# Fitting a nanobody to Gll1955

The surface this nanobody covers on Gll1955, a protein from Gloeobacter, is a patch of short helices and loops. It is largely hydrophobic, with a few serines and a glutamate offering hydrogen bonds.

Target sequence: MNAPPYSLAAKELANAEALQELIISLLVESLEEEQIDPEDIDLRQPLGSYGLSSVQALVLLGKLEKQVGFALSPTVLWNYPTIQALAGWLVEEIEAAAHRQEI

Starting nanobody: QVQLQESGGGLEQAGDSLRLSCAASGLTSGVEVDGWFRQAPGKEREFVAYIIPELGDIYYTNSVKGRFTISRDNAKNTVYLQMNSLKPEDTAVYYCARGVFYDDPGGWSMEEYWGQGTQVTVSS

The two are predicted to dock like this:
Amino acid sequence: MNAPPYSLAAKELANAEALQELIISLLVESLEEEQIDPEDIDLRQPLGSYGLSSVQALVLLGKLEKQVGFALSPTVLWNYPTIQALAGWLVEEIEAAAHRQEI
Amino acid sequence: QVQLQESGGGLEQAGDSLRLSCAASGLTSGVEVDGWFRQAPGKEREFVAYIIPELGDIYYTNSVKGRFTISRDNAKNTVYLQMNSLKPEDTAVYYCARGVFYDDPGGWSMEEYWGQGTQVTVSS
């Protein structure tokens, strides 16, 4: 249920399911007092609808940046408000970053 | 509503320093995130740095870490970007931006405010 003690390898992060699980774990961690079952999380439901405040969302974003290894614009929380959308966008960004570094 | 005005851009040589300022006007009740972005000719606008004053969190894109410092003077409602060890690759129009997050039932909303940009040119 929890994310690994250390960040996922870059290759593993270019996987939508792995990113979804990572984001789920961060969401559950952020909402620890609600004791939400990860199995009950709907990937298509907006993150804010789980009771996540804007401050908690920004903290979650910071943790996500550490895992993926690059800074994320805070506007991604607005543009990609569900776990599915955010993970999908991240796959594209990680793949783009990996190609640039291979040159 | 918030209005942002950048200043401090100019022509510099590689290795020089330059400080950009972003004066903000207007009051908000939301959580503010202040950022700097830049856009070189023919390229997409890219994130440079942001600060979340309420959390004390600061983030930088990798290419500027150790060279650039973002800060905010809350009394003056002004955000700064100190740019040291400038490189020709830093040449761009620099934009300040403020995201304001409001908590609403069922989620949150965010309003974006952008400055008009200030040119920074670094020659080798």

The structures and binding outcomes here are all computer predictions, with nothing measured. Residues are numbered sequentially along each chain, without an antibody numbering scheme. Swaps are always in the nanobody, and each variant is built on and compared with the reference, the best design so far.

## 1. Positions 31, 50 and 101

What comes of threonine in place of Val31, phenylalanine in place of Tyr50 and proline in place of Phe101? Val31 in CDR1 rests on target Val55, Tyr50 in CDR2 hydrogen-bonds to target Glu65 and contacts Pro74, and Phe101 in CDR3 meets target Ser54.

The variant is predicted to diminish binding, and no reliable pose emerges. Losing the tyrosine hydroxyl may matter, but the swaps cannot be judged separately.

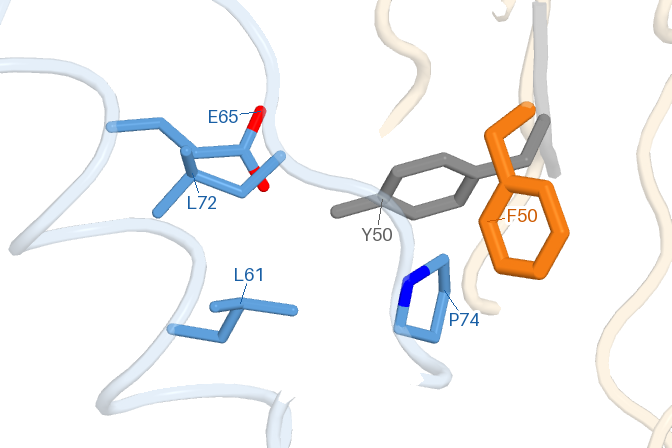
Phenylalanine in place of Tyr50, overlaid on the earlier pose near target Glu65 and Pro74, with the old side chain gray, the new one orange and target residues blue. Only one of the repeated predictions is pictured each time, with dashes for its possible hydrogen bonds; the text goes by what most predictions agree on, which may be fewer bonds.

## 2. Positions 31, 50 and 52

How does the nanobody fare with glycine in place of Val31, histidine in place of Tyr50 and methionine in place of Ile52? The old residues contact target Val55, Glu65 and Pro74, and Leu58, respectively.

Predicted binding diminishes, and the placement is uncertain. Glycine removes a hydrophobic side chain and histidine has less reach than tyrosine, either of which could contribute.

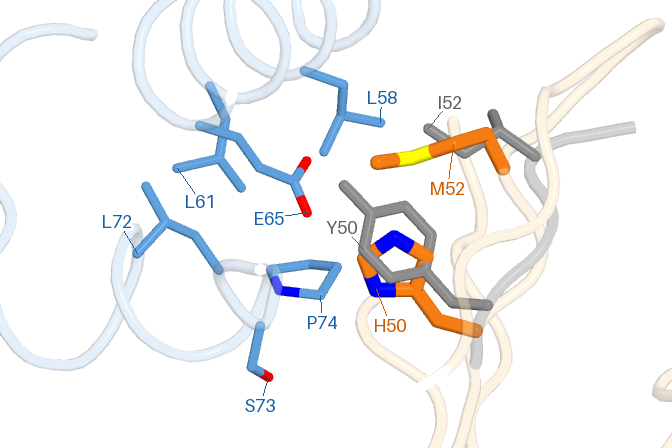
Histidine at 50 and methionine at 52, with target Leu58, Glu65 and Pro74.

## 3. Positions 31, 33 and 107

What about leucine in place of both Val31 and Val33, with glutamine in place of Gly107? The valines cover target Val55, Leu58 and Pro74, while the CDR3 glycine grazes target Gly48 and Ser49.

Together these are predicted to diminish binding, leaving no dependable pose. All three add bulk, so crowding is plausible.

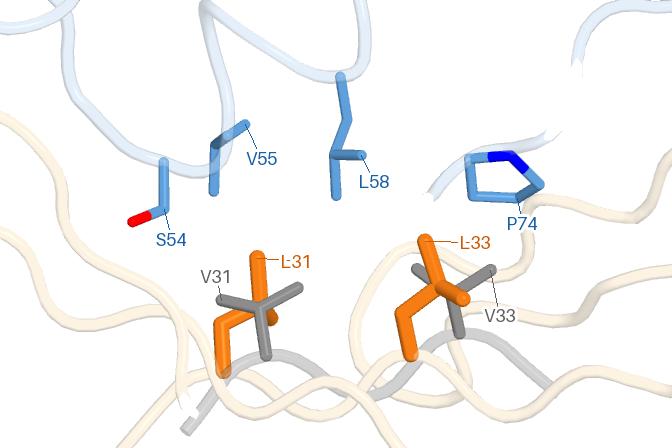
Leucines at 31 and 33, with target Val55, Leu58 and Pro74.

## 4. Position 55

What does arginine in place of Leu55 do? This CDR2 leucine lies against target Val55 and Val59.

The swap is predicted to diminish binding, and the complex cannot be modelled with confidence. A charged group probably makes a poor partner for two valines.

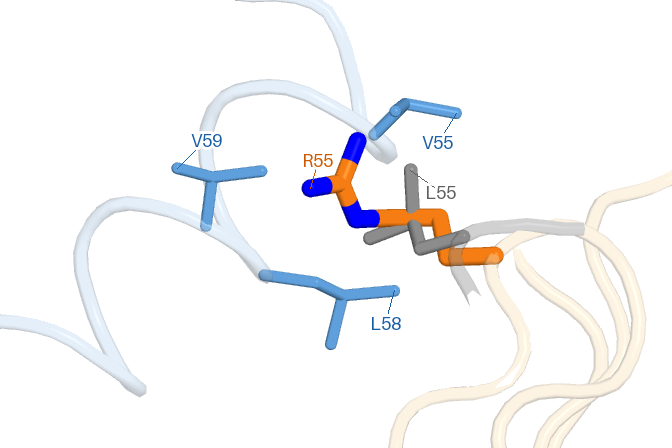
Arginine in place of Leu55, with target Val55, Leu58 and Val59.

## 5. Position 103

How does isoleucine in place of Asp103 affect the interface? The CDR3 aspartate contacts target Ser53 and Ser54, hydrogen-bonding to both the side chain and backbone of Ser54.

Binding is predicted to diminish, with no trustworthy pose. Isoleucine's side chain cannot make those bonds, so a polar anchor is probably lost.

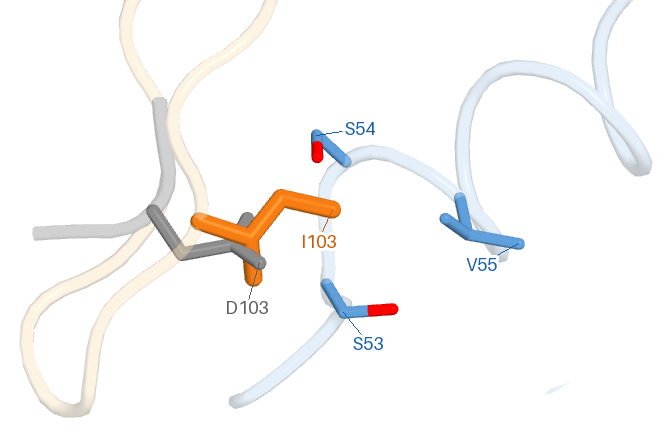
Isoleucine in place of Asp103, overlaid on the earlier pose beside target Ser53 and Ser54.

## 6. Positions 52, 107 and 110

What follows from threonine in place of Ile52, alanine in place of Gly107 and proline in place of Met110? Ile52 meets target Leu58, Gly107 brushes target Gly48 and Ser49, and Met110 in CDR3 lies on target Thr75 and Trp78.

This combination is predicted to diminish binding and yields no convincing arrangement. Reduced hydrophobic cover or a stiffer CDR3 could be responsible.

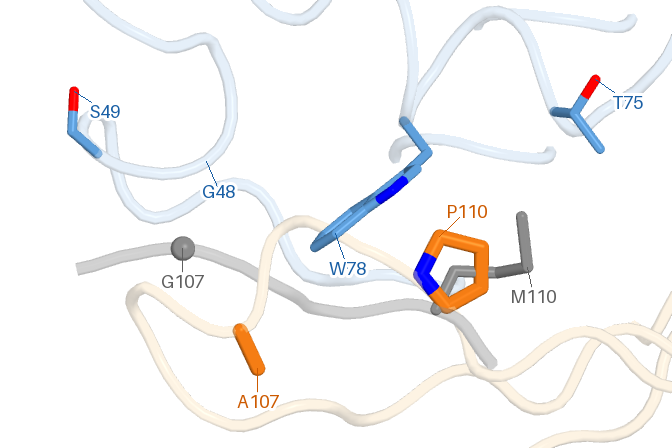
Proline at 110 and alanine at 107, overlaid on the earlier pose near target Gly48, Ser49, Thr75 and Trp78.

## 7. Position 59

What happens with glutamine in place of Tyr59? The CDR2 tyrosine sits against target Gly62 and Glu65.

The swap is predicted to boost binding, and this variant becomes the reference. Gln59 contacts target Ala71. Elsewhere, framework Phe47 gains target Leu72, Trp108 gains target Ser53, and Glu112 hydrogen-bonds to target Trp78. The slimmer side chain may let the whole nanobody settle more closely.

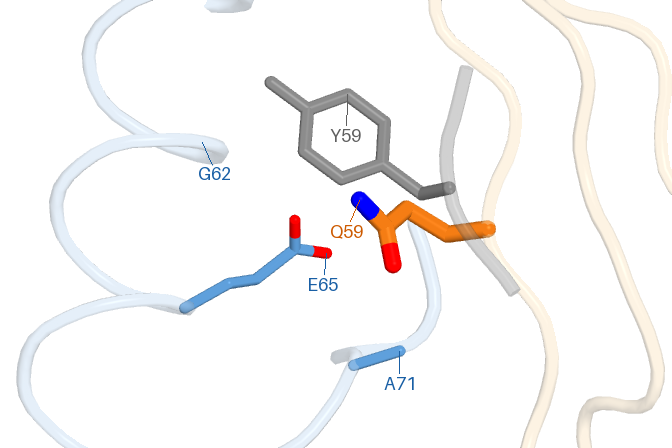
Glutamine in place of Tyr59, with target Gly62, Glu65 and Ala71.

## 8. Position 55

What is the effect of glutamine in place of Leu55? The leucine now only skims target Val55, Leu58 and Val59.

Predicted binding diminishes sharply, and no pose is reliable. Even with such light contact, this hydrophobic patch seems to disfavor a polar neighbor.

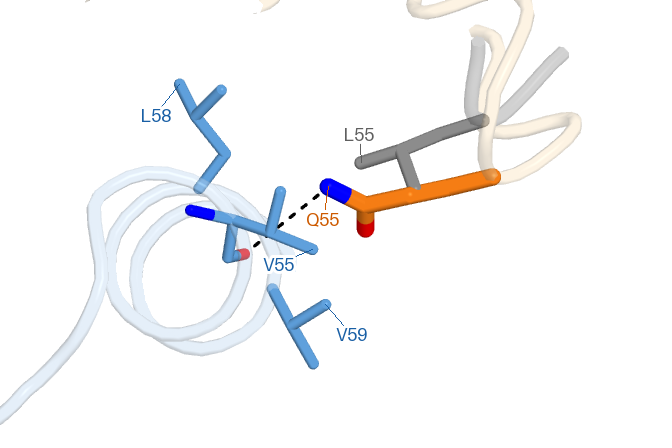
Glutamine in place of Leu55, with target Val55, Leu58 and Val59.

## 9. Position 50

How does arginine in place of Tyr50 compare? The tyrosine hydrogen-bonds to target Glu65 and presses against both it and Pro74.

The variant is predicted to diminish binding. Yet Arg50 forms a salt bridge with target Glu65, hydrogen-bonds to the backbone of target Leu72 and keeps the proline contact. These contacts do not explain the result, though burying a flexible, charged side chain may be costly.

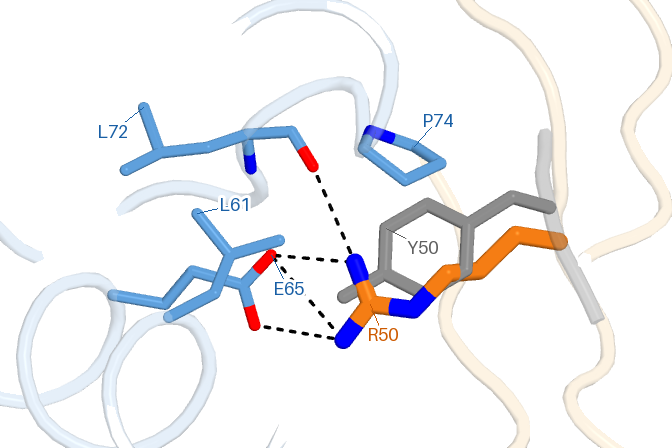
Arginine in place of Tyr50, with target Glu65, Leu72 and Pro74.

## 10. Positions 52, 59 and 107

What results from alanine in place of Ile52, lysine in place of Gln59 and tyrosine in place of Gly107? The first two old residues contact target Leu58 and Ala71, respectively, and the glycine lightly touches target Gly48.

These swaps are predicted to diminish binding greatly, and the nanobody's position is left unresolved. Lost packing, added charge and new bulk are all possible causes.

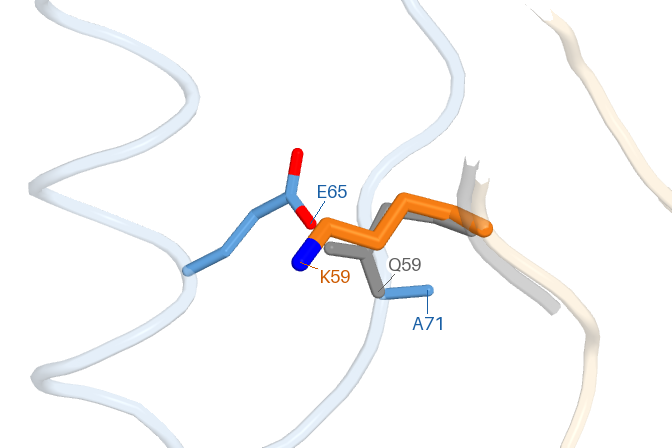
Lysine in place of Gln59, with target Glu65 and Ala71.

## 11. Positions 54, 57 and 108

What about arginine in place of Glu54, serine in place of Asp57 and phenylalanine in place of Trp108? In CDR2, Glu54 grazes target Val55 and Asp57 has no lasting contact. Trp108 in CDR3 nestles among target Gly48, Leu52, Ser53, Ser54, Ala57 and Leu77.

The trio is predicted to boost binding, and all three swaps enter the reference. Phe108 trades target Leu77 for Leu47 and makes backbone-to-backbone hydrogen bonds with target Gly48 and Leu52. Val31 gains target Leu58 and Gln59 gains target Glu65, while Arg54 and Ser57 stay peripheral. The smaller ring may seat the loop better, but shedding negative charge near an acidic target could also help.

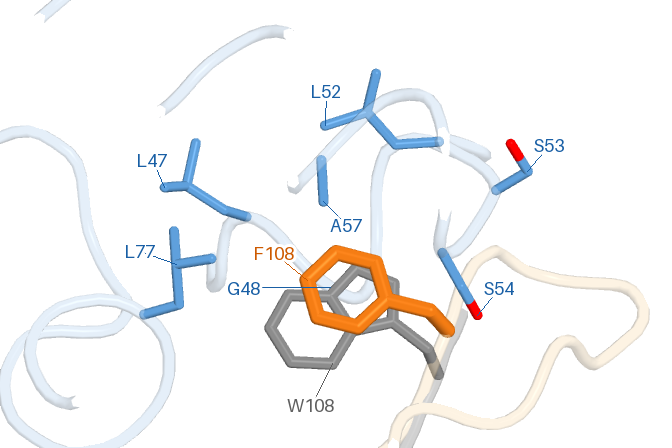
Phenylalanine in place of Trp108, with target Leu47, Gly48, Leu52 and Ala57.

## 12. Positions 55, 107 and 108

What comes of isoleucine in place of Leu55, alanine in place of Gly107 and tryptophan in place of Phe108? Leu55 contacts target Leu58, Gly107 skims the target around Gly48 and Leu52, and Phe108 packs in that region, bonding to both backbones.

Binding is predicted to diminish. Ile55 keeps target Leu58 and Ala107 makes only faint contact. Trp108 reaches target Trp78 and bonds to the Leu52 backbone, but no longer to Gly48. Gly106 loses a backbone bond to target Gly51, Val31 loses target Leu58, and Phe101 loses target Leu77. Extra bulk may displace CDR3, though no single swap can be blamed.

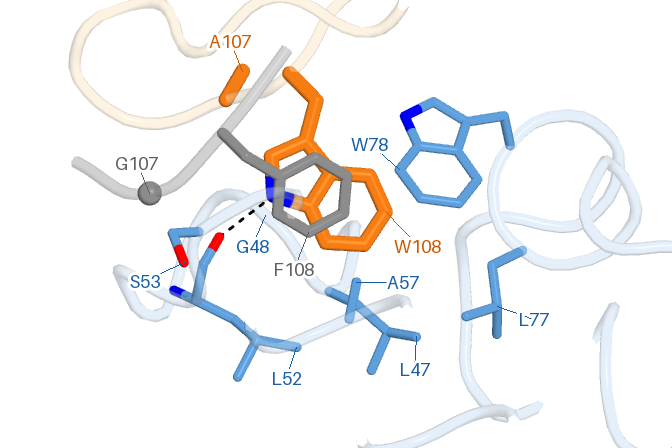
Tryptophan at 108 and alanine at 107, with target Gly48, Leu52 and Trp78.

## 13. Position 50

What does arginine in place of Tyr50 do in the present reference? The tyrosine still bonds to target Glu65 and lies against it and Pro74.

Here the swap is predicted to diminish binding severely. Arginine makes the same contacts as before, salt bridge included, while Phe47 loses target Leu72. The site appears to prefer tyrosine's flat ring to a charge pair.

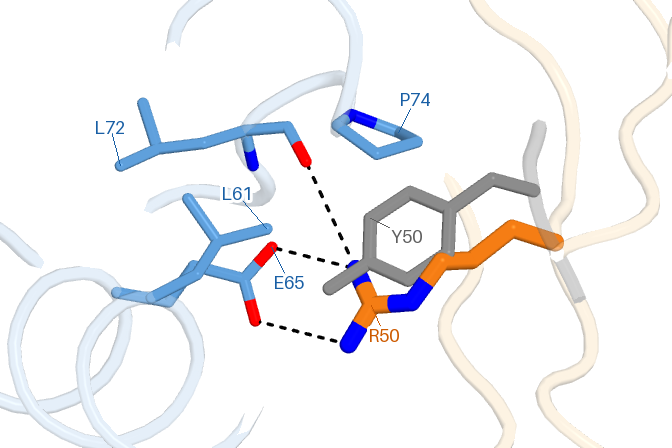
Arginine in place of Tyr50, with target Leu61, Glu65, Leu72 and Pro74.

## 14. Positions 99, 102 and 107

How does CDR3 respond to serine in place of both Gly99 and Tyr102, with proline in place of Gly107? The old residues lightly touch target Trp78, Ser54 and the Gly48 region, respectively.

The variant is predicted to diminish binding. Ser99 grazes target Thr75, the Ser102 backbone bonds to target Ser54, and Pro107 makes no steady contact. Phe37, Leu55 and Phe101 lose target Thr75, Leu58 and Leu77, respectively, suggesting that a reshaped loop disturbs packing more widely.

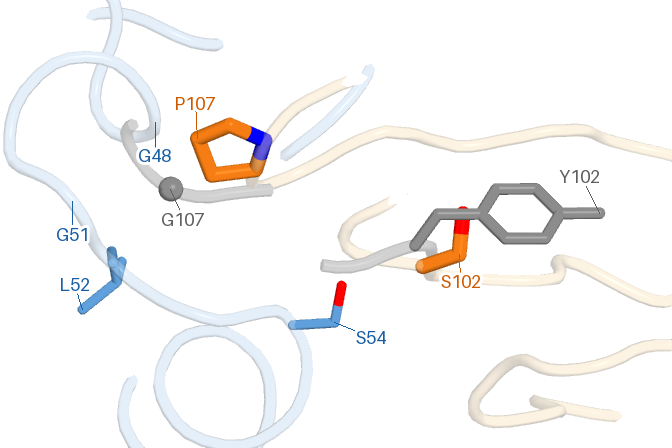
Proline at 107 and serine at 102, with target Gly48, Gly51, Leu52 and Ser54.

## 15. Position 99

What happens with leucine in place of Gly99? This glycine only just reaches target Trp78.

Leucine is predicted to boost binding and is carried into the reference. It packs against target Pro74 and Thr75, probably filling an empty space. That seems to outweigh the loss of Phe101's contact and Glu112's hydrogen bond with target Trp78, and of Phe108's backbone bond to target Gly48.

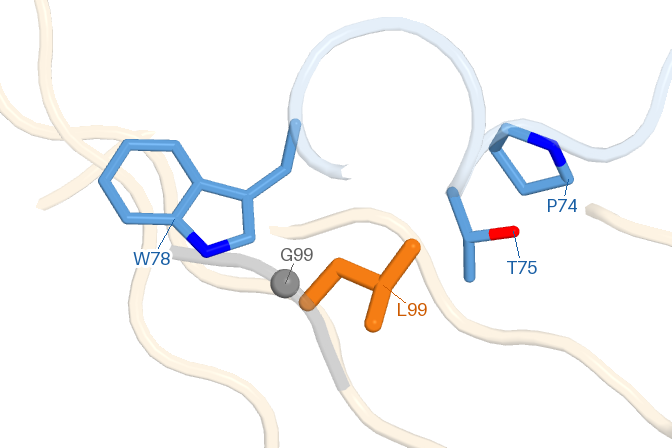
Leucine in place of Gly99, with target Pro74, Thr75 and Trp78.

## 16. Position 29

What is the effect of phenylalanine in place of Ser29? This CDR1 serine has no consistent contact with the target.

Predicted binding is essentially unchanged, so the reference stands. Phe29 finds no partner either, which likely explains the result, although Phe101 loses target Ser54 and Phe108 loses target Leu52.

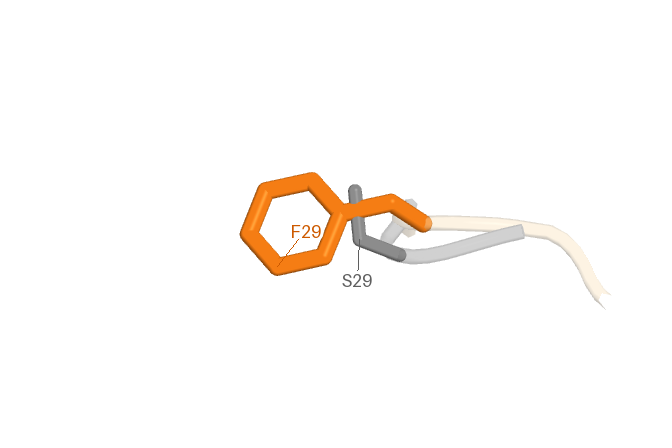
Phenylalanine in place of Ser29, with no target residue near enough to draw.

## 17. Position 59

How does tyrosine in place of Gln59 fare? The glutamine now contacts target Glu65 and Ala71.

The swap is predicted to diminish binding. Tyr59 returns to target Gly62 and Glu65, and Leu55 regains target Val59. However, Val31, Phe47 and Tyr50 lose packing against target Leu58, Pro74 and Glu65, respectively. As variant 7 suggests, a ring here may hinder close seating.

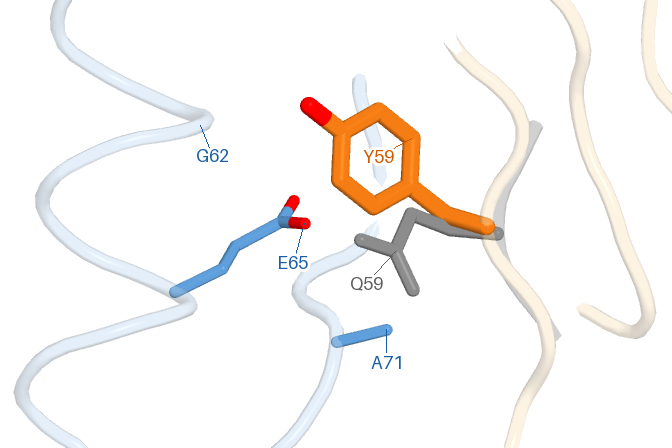
Tyrosine in place of Gln59, with target Gly62, Glu65 and Ala71.

## What this target wants

The best design is variant 15, carrying Arg54, Ser57, Gln59, Leu99 and Phe108. It is predicted to bind far better than the starting nanobody, with moderate confidence in the modelled interface.

Final nanobody: QVQLQESGGGLEQAGDSLRLSCAASGLTSGVEVDGWFRQAPGKEREFVAYIIPRLGSIQYTNSVKGRFTISRDNAKNTVYLQMNSLKPEDTAVYYCARLVFYDDPGGFSMEEYWGQGTQVTVSS

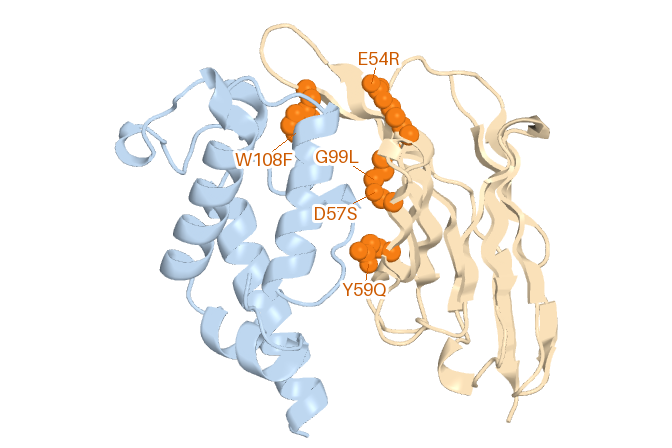
The final complex, with the target pale blue, the nanobody pale orange and side chains that differ from the start as orange spheres.

The predictions favor hydrophobic cover over the target's Leu58 and Pro74. Nanobody Val31, Val33, Ile52, Leu55 and Phe101 surround the leucine, while Phe47 and Leu99 pack at the proline. Nearby, Phe37 meets target Thr75 and Met110 meets target Trp78. Phe108 sits by target Gly48, Leu52 and Ala57, although its benefit is never isolated.

The favored polar residues are Tyr50, whose ring and hydroxyl engage target Glu65, Asp103, which hydrogen-bonds to target Ser54, and a slender Gln59 beside target Ala71.

The predictions argue against arginine or glutamine at nanobody position 55, arginine at 50, isoleucine at 103 and tyrosine at 59. Keeping Gly107 looks prudent, though it is only ever replaced alongside other swaps.